Mutating a minibinder against a Bacillus nucleotidyltransferase domain-containing protein

The binder covered two neighbouring patches on its target, a nucleotidyltransferase domain-containing protein from an unclassified Bacillus. Its second and third helices lay against a target loop and the helices nearby, while the long loop between them reached toward several strands and a pair of arginines. All structures and outcomes here came from computation, and none was measured in an experiment.

Target sequence: MHSLMSDFKRPWYIAGGWAVDLYLGYVSREHKDIEIVVFREDQTFLKDYLGKWDIDKVEDRELKSWGREFLHLPVHELHASNKKSGDKFEILLNETEGLEWVYRRDLRVKMPLTEAGSFTPSGLPYLSPLIVLLYKSKHIRPKDQQDFLIIYDKLSSKQKNWLSNALVLQDPEHLWLEKLREQ

Starting binder, 94 residues: QSIEDLRDELAELAAALDALIASGGPDTEPLRRLFERFEEVYDRLIDAIFGDDYNSLGPDDDDDNPNDFIVKYFERYFIQFQRYLARYLRRRQQ

Backbone model:
Amino acid sequence: MHSLMSDFKRPWYIAGGWAVDLYLGYVSREHKDIEIVVFREDQTFLKDYLGKWDIDKVEDRELKSWGREFLHLPVHELHASNKKSGDKFEILLNETEGLEWVYRRDLRVKMPLTEAGSFTPSGLPYLSPLIVLLYKSKHIRPKDQQDFLIIYDKLSSKQKNWLSNALVLQDPEHLWLEKLREQ
Amino acid sequence: QSIEDLRDELAELAAALDALIASGGPDTEPLRRLFERFEEVYDRLIDAIFGDDYNSLGPDDDDDNPNDFIVKYFERYFIQFQRYLARYLRRRQQ
């Protein structure tokens, strides 16, 4: 993934469980999928950059070929595959509003773009653990709970407050709020 | 395996977990194994209702999914039992 995207000139981030491990600086568990984030407004640059790849969109719970159309919500998930190498990865189109990242599931939840991602010491971009956990919070799988428990006590007070406020908007009794409010 | 079958299996596993605790100080490994089975079936229930998880950001959500209440019930049980189990294991460690 690093070498594939190293020449891409628009913002992109490793996402999902790999982003958790990049934040931690070690491999915490097994991960099967490779996922990246690219912003919706940059999709044409992405399409041109991956011109030799087959890209399918997920629309109405079906994989359909992505042609030349500009993708709009609710379409946000793309599957890229390369028949020659056998490589596969997923692309998650994320939303922005001005200089802010915007949560697709609730537009009241926003984050400055300067905080939406970070870099490893080797320069690999990864998505903010706050954004990763927020998406995992909708339906907490066992692996999502594991990721939360590893991360929550490493978050700053400001970060815990941001995530708490975002979660309260989704569910005032969200199961992660107790841990985030611990002193 | 249908959503109803998965729901029924989770209810049985929850009852078995509750019974094992009620027996007073069960061995940690059988308790851990039974909870791991609960976690596996719970993960399959989420797959059956919302589809496979292709990424950490999750599949597209439908706010009006009629099975959402089933997932919320077992999600609460899962988190609460995990917290209990963590405390139980610490106490037995001495």
């Amino acid at each position: 993934m690093h070498s594939l995207m190293s020449d891409f000139k628009r913002p992109w981030y490793i996402a999902g469980g790999w982003a958790v491990d990049l934040y931690l600086g070690y491999v915490s568990r097994e991960h099967k999928d490779i996922e990246i984030v690219v912003f919706r407004e940059d999709q044409t640059f992405l399409k041109d950059y991956l011109g030799k790849w087959d890209i399918d969109k997920v629309e109405d719970r079906e994989l359909k070929s992505w042609g030349r159309e500009f993708l709009h919500l609710p379409v946000h998930e793309l599957h890229a595959s390369n028949k020659k190498s056998g490589d596969k990865f997923e692309i998650l189109l994320n939303e922005t509003e001005g200089l802010e990242w915007v949560y697709r599931r609730d537009l009241r939840v926003k984050m400055p773009l300067t905080e939406a991602g970070s870099f490893t010491p080797s320069g690999l971009p990864y998505l903010s653990p706050l954004i990763v956990l927020l998406y995992k919070s909708k339906h907490i799988r066992p692996k999502d709970q594991q990721d939360f428990l590893i991360i929550y006590d490493k978050l700053s007070s400001k970060q815990k407050n941001w995530l708490s406020n975002a979660l309260v908007l989704q569910d005032p009794e969200h199961l992660w709020l107790e841990k985030l409010r611990e002193q | 395996q249908s959503i109803e079958d998965l729901r029924d299996e989770l209810a049985e596993l929850a009852a078995a977990l509750d019974a094992l605790i009620a027996s007073g100080g069960p061995d940690t490994e059988p308790l851990r194994r039974l909870f791991e089975r609960f976690e596996e079936v719970y993960d399959r229930l989420i797959d059956a209702i919302f589809g496979d998880d292709y990424n950490s950001l999750g599949p597209d959500d439908d706010d009006d999914n009629p099975n959402d209440f089933i997932v919320k019930y077992f999600e609460r049980y899962f988190i609460q039992f995990q917290r209990y189990l963590a405390r139980y294991l610490r106490r037995r460690q001495q």

Each candidate was made from, and compared with, the incumbent, meaning the best design up to that point. The starting binder was the first incumbent.

Candidate 1. F50Y+N55M+F78I likely disfavored complex formation, by a wide margin. Binder Y50 still rested on target H139. In the binder loop, M55 traded a backbone hydrogen bond to target E35 for packing against E35, L92 and Y135. On helix 3, the smaller I78 lost target Q145 and only grazed P142, while binder Q82 and R83 lost hydrogen bonds. A loosened helix 3 may have outweighed the new packing, and the mutations were dropped.

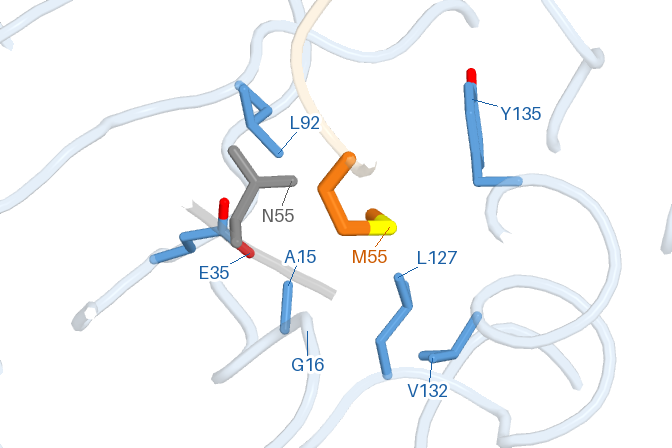
N55M near target E35, L92 and Y135, with the old binder laid onto the new pose, the old side chain gray, the new one orange and target residues blue. Only one of the repeated predictions is pictured each time, with dashes for its possible hydrogen bonds; the text follows the consensus of the predictions, so the two can differ.

Candidate 2. For Y42F+S56G+E75H, binding was expected to be much weaker than the incumbent's. Binder Y42 and E75 had each hydrogen-bonded to the backbone of target I140, and their replacements kept only their packing contacts. G56 lost the serine's contact with target K136, and binder L57 came off target L92. The missing hydrogen bonds were a plausible cause, though not an isolated one. The incumbent stayed.

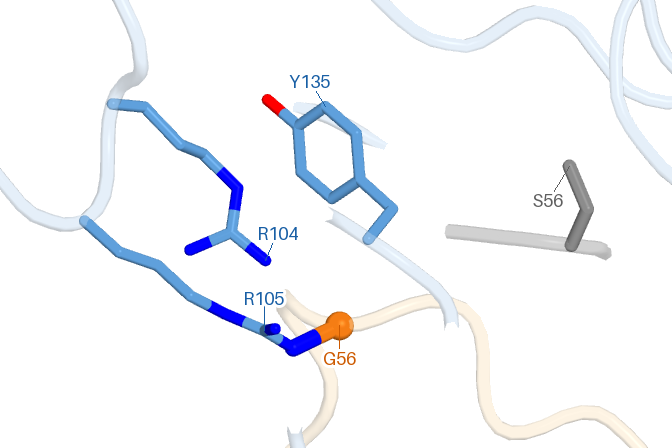
S56G near target R104, R105 and Y135, with the old binder laid onto the new pose.

Candidate 3. Binding was modelled for A86D, which neither helped nor hurt. Neither alanine nor aspartate at this helix 3 position made lasting contact with the target, which probably explained the indifference. The mutation was not kept.

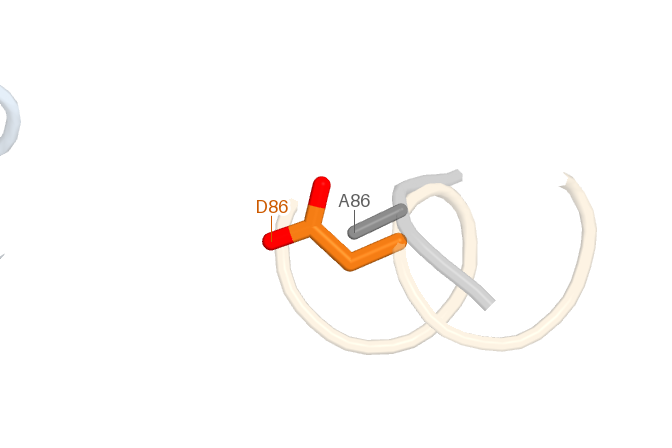
A86D, with no target residue close enough to draw.

Candidate 4. The prediction for Y42D+F78L+R83P was severely impaired binding. The variant could not be placed reliably, so its contacts were unknown. Binder Y42 and F78 had both leaned on target P142, and binder R83 had bonded to target E178 and the L175 backbone. Removing both rings and putting proline into helix 3 could each have done harm. All were discarded.

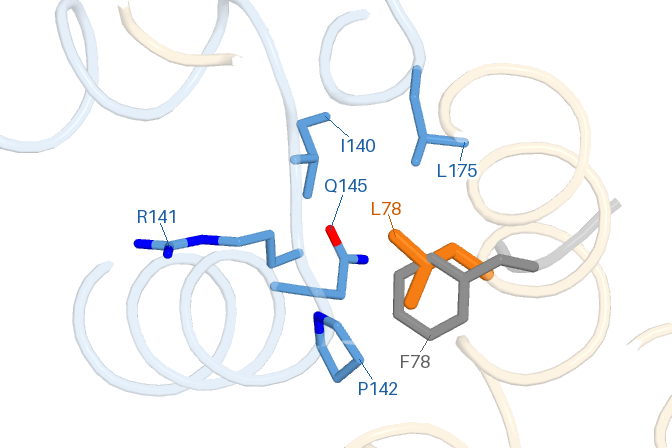
F78L near target I140, P142 and Q145.

Candidate 5. D47N likely left complex formation about unchanged. On helix 2, a salt bridge to target R141 became a hydrogen bond. Binder Y54 and N55 gained hydrogen bonds to target R141 and E35, respectively, while binder E39 left target P142. The charge seemed dispensable, perhaps because binder D43 still paired with the same arginine. D47 was retained.

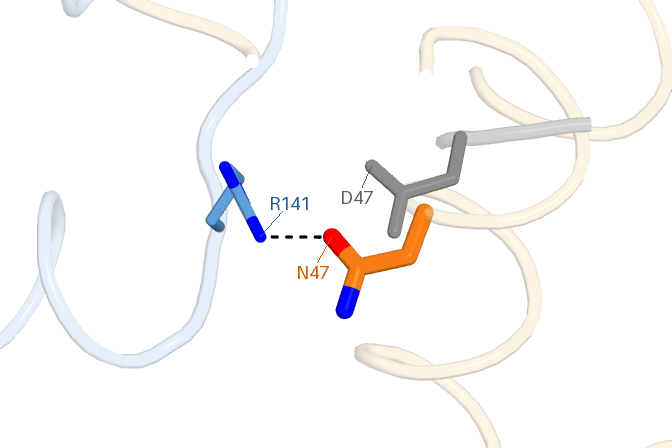
D47N beside target R141.

Candidate 6. For Y54N+N55G+F78W, we expected weaker binding than the incumbent's. Binder N54 lost the tyrosine's packing against target E90 and only brushed the surrounding acidic residues. G55 preserved the backbone hydrogen bond to target E35, and W78 extended the ring's contacts to target I140 and R141. Lost loop packing or added flexibility may have outweighed that gain. The incumbent was unchanged.

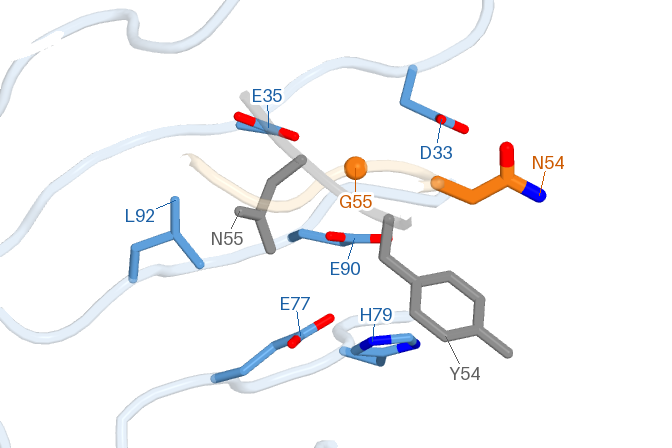
N55G and Y54N near target D33, E35, E77 and E90.

Candidate 7. Binding was computed for F50V+S56L+F78Y, which made little difference. Binder V50 still reached target H139, and Y78 held target P142 and Q145 as phenylalanine had. Position 56 moved from target K136 to V132 and Y135, and binder Y54 picked up target R141. Preserving the helical contacts may have made this set tolerable, but it was not adopted.

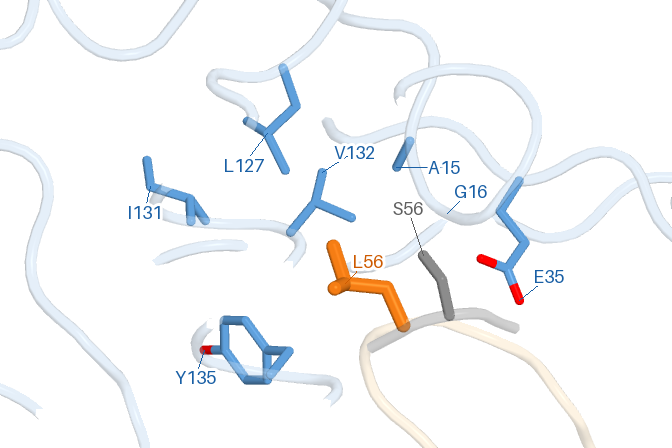
S56L near target L127, V132 and Y135.

Candidate 8. The prediction for D53G+S56A+D61E was essentially unaltered binding. Binder position 53 was marginal to the interface before and after. A56 exchanged packing against target K136 for a backbone hydrogen bond to R104, while binder E61 kept the salt bridge to target R104 but lost the one to R105. Gains and losses may have cancelled, and the incumbent remained.

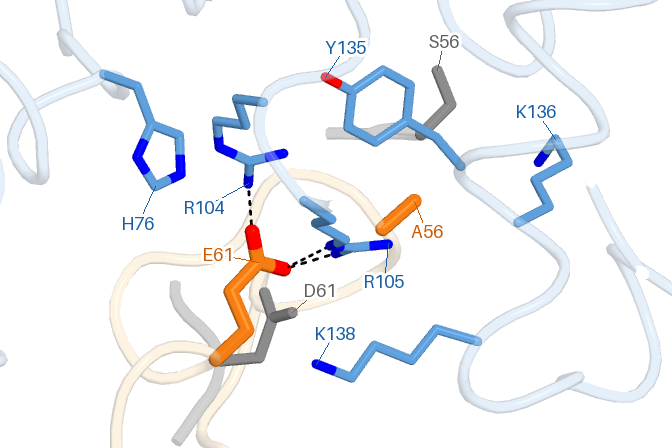
S56A and D61E near target R104, R105 and K136, with the old binder laid onto the new pose.

Candidate 9. I46F+Y54N+S56Y likely disfavored complex formation strongly. Binder F46 added target H139 to the isoleucine's contact with R141. In the loop, however, N54 and Y56 made only glancing contacts where their predecessors had met target E90 and K136, and binder L57 lost both target L92 and Y135. This pointed to an unseated loop, without showing which mutation was responsible. The set was rejected.

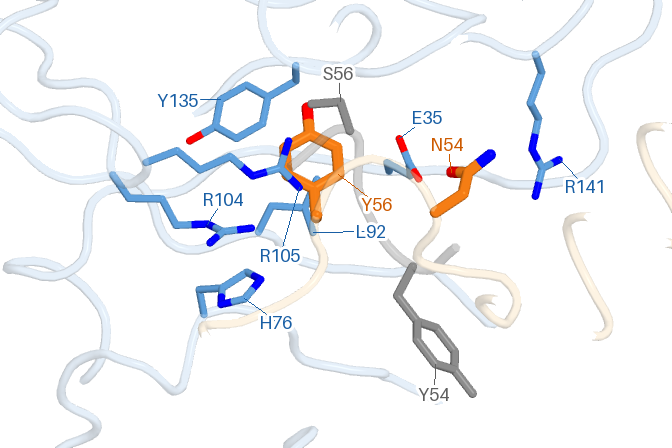
S56Y and Y54N near target E35, L92, Y135 and R141, with the old binder laid onto the new pose.

Candidate 10. For E39K+D47L+F78W, expected binding was far weaker than the incumbent's, and no dependable arrangement of the complex emerged. Binder E39 and F78 had touched target P142, and binder D47 had paired with target R141. Removing two acids and adding a lysine near that arginine may have been unfavorable, as may the bulkier ring. Nothing was carried forward.

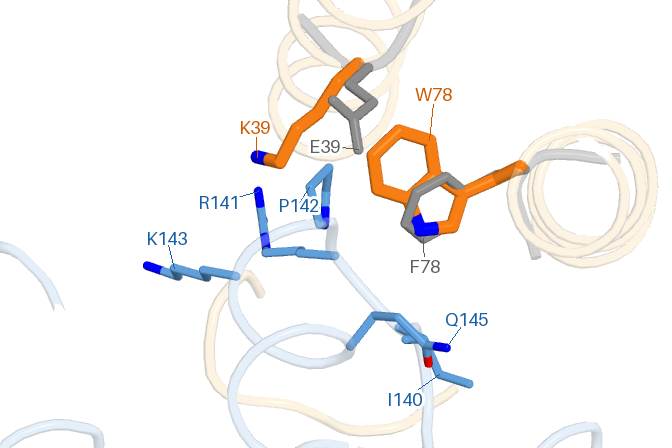
F78W and E39K near target R141, P142 and K143, with the variant laid onto the earlier design's pose.

Candidate 11. Binding was modelled for D47Q+R76Y+F78M, which hurt it badly. The mutations removed the charge of binder D47 beside target R141, an arginine that skimmed target E173 and L175, and the ring against target P142 and Q145. The variant's placement was too uncertain for contacts to explain the result, and it was set aside.

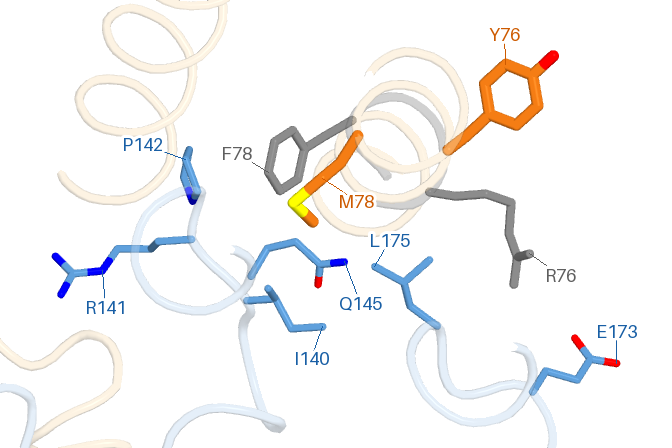
F78M and R76Y near target P142, Q145, E173 and L175.

Candidate 12. The prediction for D43Y+Y54Q+R83K was greatly impaired binding, again without a trustworthy pose. Binder D43 had formed a salt bridge with target R141, binder Y54 had lain against target E90, and binder R83 had linked target E178 and the L175 backbone. Tyrosine cannot replace that salt bridge, and lysine has less hydrogen-bonding reach than arginine, so either change might have contributed. The incumbent stood.

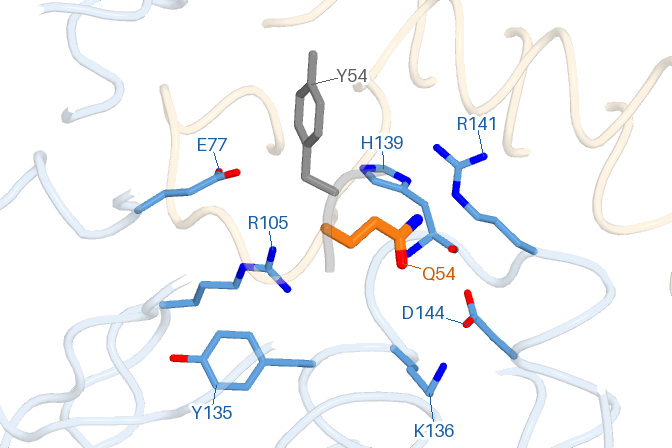
Y54Q near target Y135, H139 and R141, with the variant laid onto the earlier design's pose.

Candidate 13. E39A+D61E+D68S likely had little effect on complex formation. Binder A39 still touched target P142, and S68 gave up only a faint contact with target H139. Binder E61 lost the salt bridges to target R104 and R105 and merely approached target R61, suggesting that those bridges contributed little. The mutations were not retained.

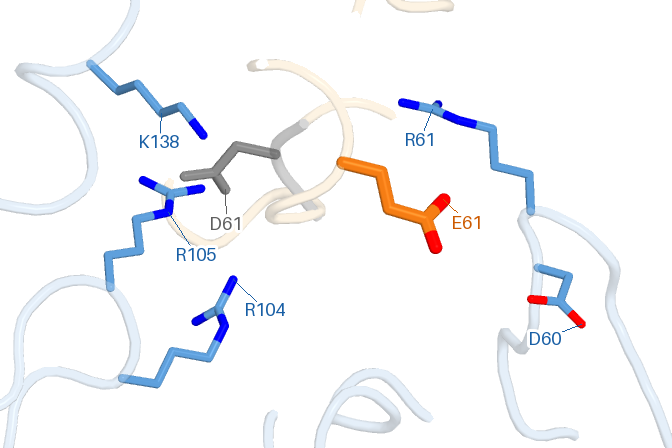
Binder D61E near target R61, R104 and R105.

Candidate 14. For L57M+P59G+E75Q, we expected stronger binding than the incumbent's. Binder M57 kept target L92 and Y135, reached V37 and L127 as well, and made a backbone hydrogen bond to R104. The backbone at binder position 59 switched from target R105 to H76 and E77, while binder S56 and G58 bonded to target R105, and binder N55 gained a hydrogen bond to target E35. Binder Q75 kept the bond to the target I140 backbone but lost packing against L175. Glycine's freedom may have let the longer methionine settle into the hydrophobic patch, though no mutation was tested alone. This candidate became the incumbent.

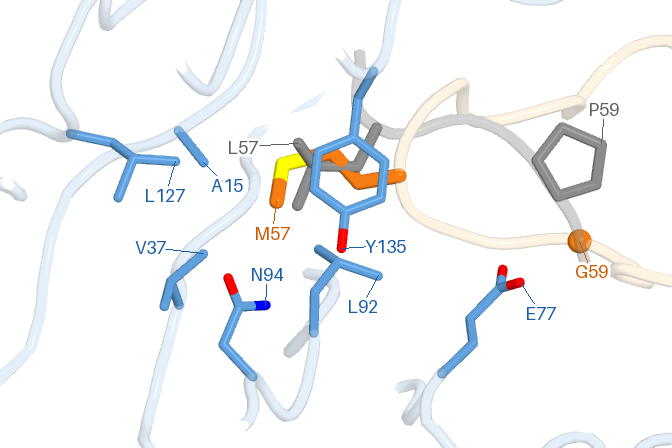
L57M and P59G near target V37, E77, L92, L127 and Y135.

Candidate 15. Binding was computed for I46F, which helped it. On helix 2, isoleucine had packed only against target R141, whereas phenylalanine covered H139 too, plausibly because a flat ring suits the planar groups of histidine and arginine. Binder S56 gained target Y135, binder D63 moved its salt bridge from target K138 to R61, and binder D62 lost its own to that arginine. This gain suggested that candidate 9 had suffered from its loop mutations, although the backgrounds differed. I46F joined the incumbent.

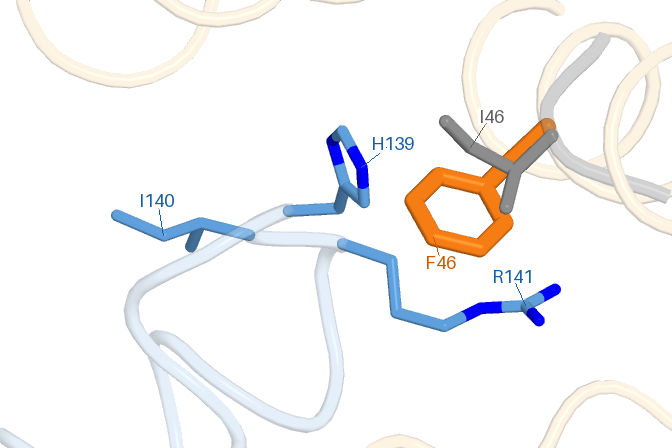
I46F beside target H139, I140 and R141.

Candidate 16. The prediction for D68Y+R83L+A86D was impaired binding. Binder Y68 gained packing against target H139, binder F78 added target I140 and R141, and D86 stayed out of contact. L83 touched target K179 but forfeited the arginine's bonds to E178 and the L175 backbone, and the recent contacts of binder S56 and D63 disappeared. With A86D neutral earlier, losing R83 seemed the likeliest cause, though D68Y could not be excluded. The set was dropped.

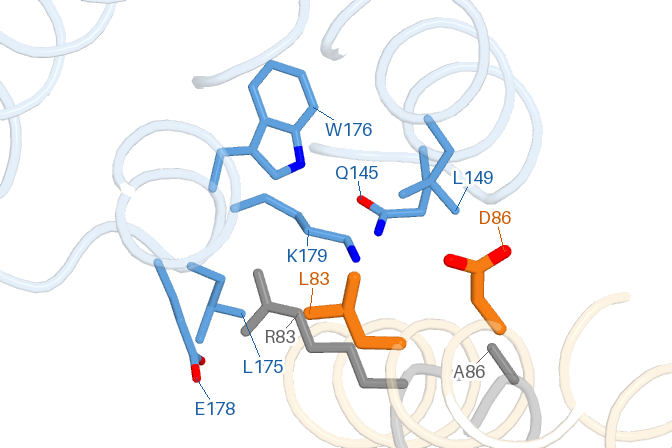
R83L and A86D with target L175, E178 and K179.

The best design overall was candidate 15, which carried I46F+L57M+P59G+E75Q. It was predicted to bind better than the starting binder, with a confidently modelled interface.

Final sequence: QSIEDLRDELAELAAALDALIASGGPDTEPLRRLFERFEEVYDRLFDAIFGDDYNSMGGDDDDDNPNDFIVKYFQRYFIQFQRYLARYLRRRQQ

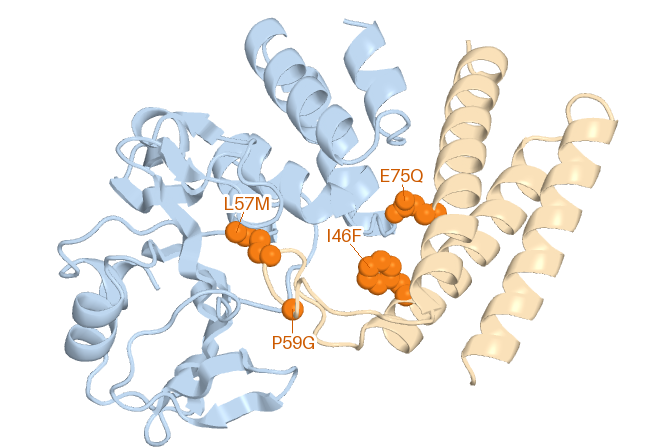
The whole final complex, with the target pale blue, the binder pale orange and the side chains that differ from the start as orange spheres.

Around target H139 to P142, the predictions favored aromatic binder residues at 42, 46 and 78, hydrogen bonds from Y42 and Q75 to the target I140 backbone, and polar partners for target R141, namely aspartate at 43 and aspartate or asparagine at 47. In the binder loop, they favored methionine at 57 against target V37, L92, L127 and Y135, together with glycine at 59. Arginine remained the preferred residue at binder position 83, facing target L175 and E178.

Binder positions 39, 50, 53, 56, 61, 68 and 86 tolerated some substitutions. The predictions argued against replacing binder Y42, Y54 or R83, dislodging residue 57, or straying from phenylalanine or tyrosine at 78, although each of these cautions rested on candidates with several mutations.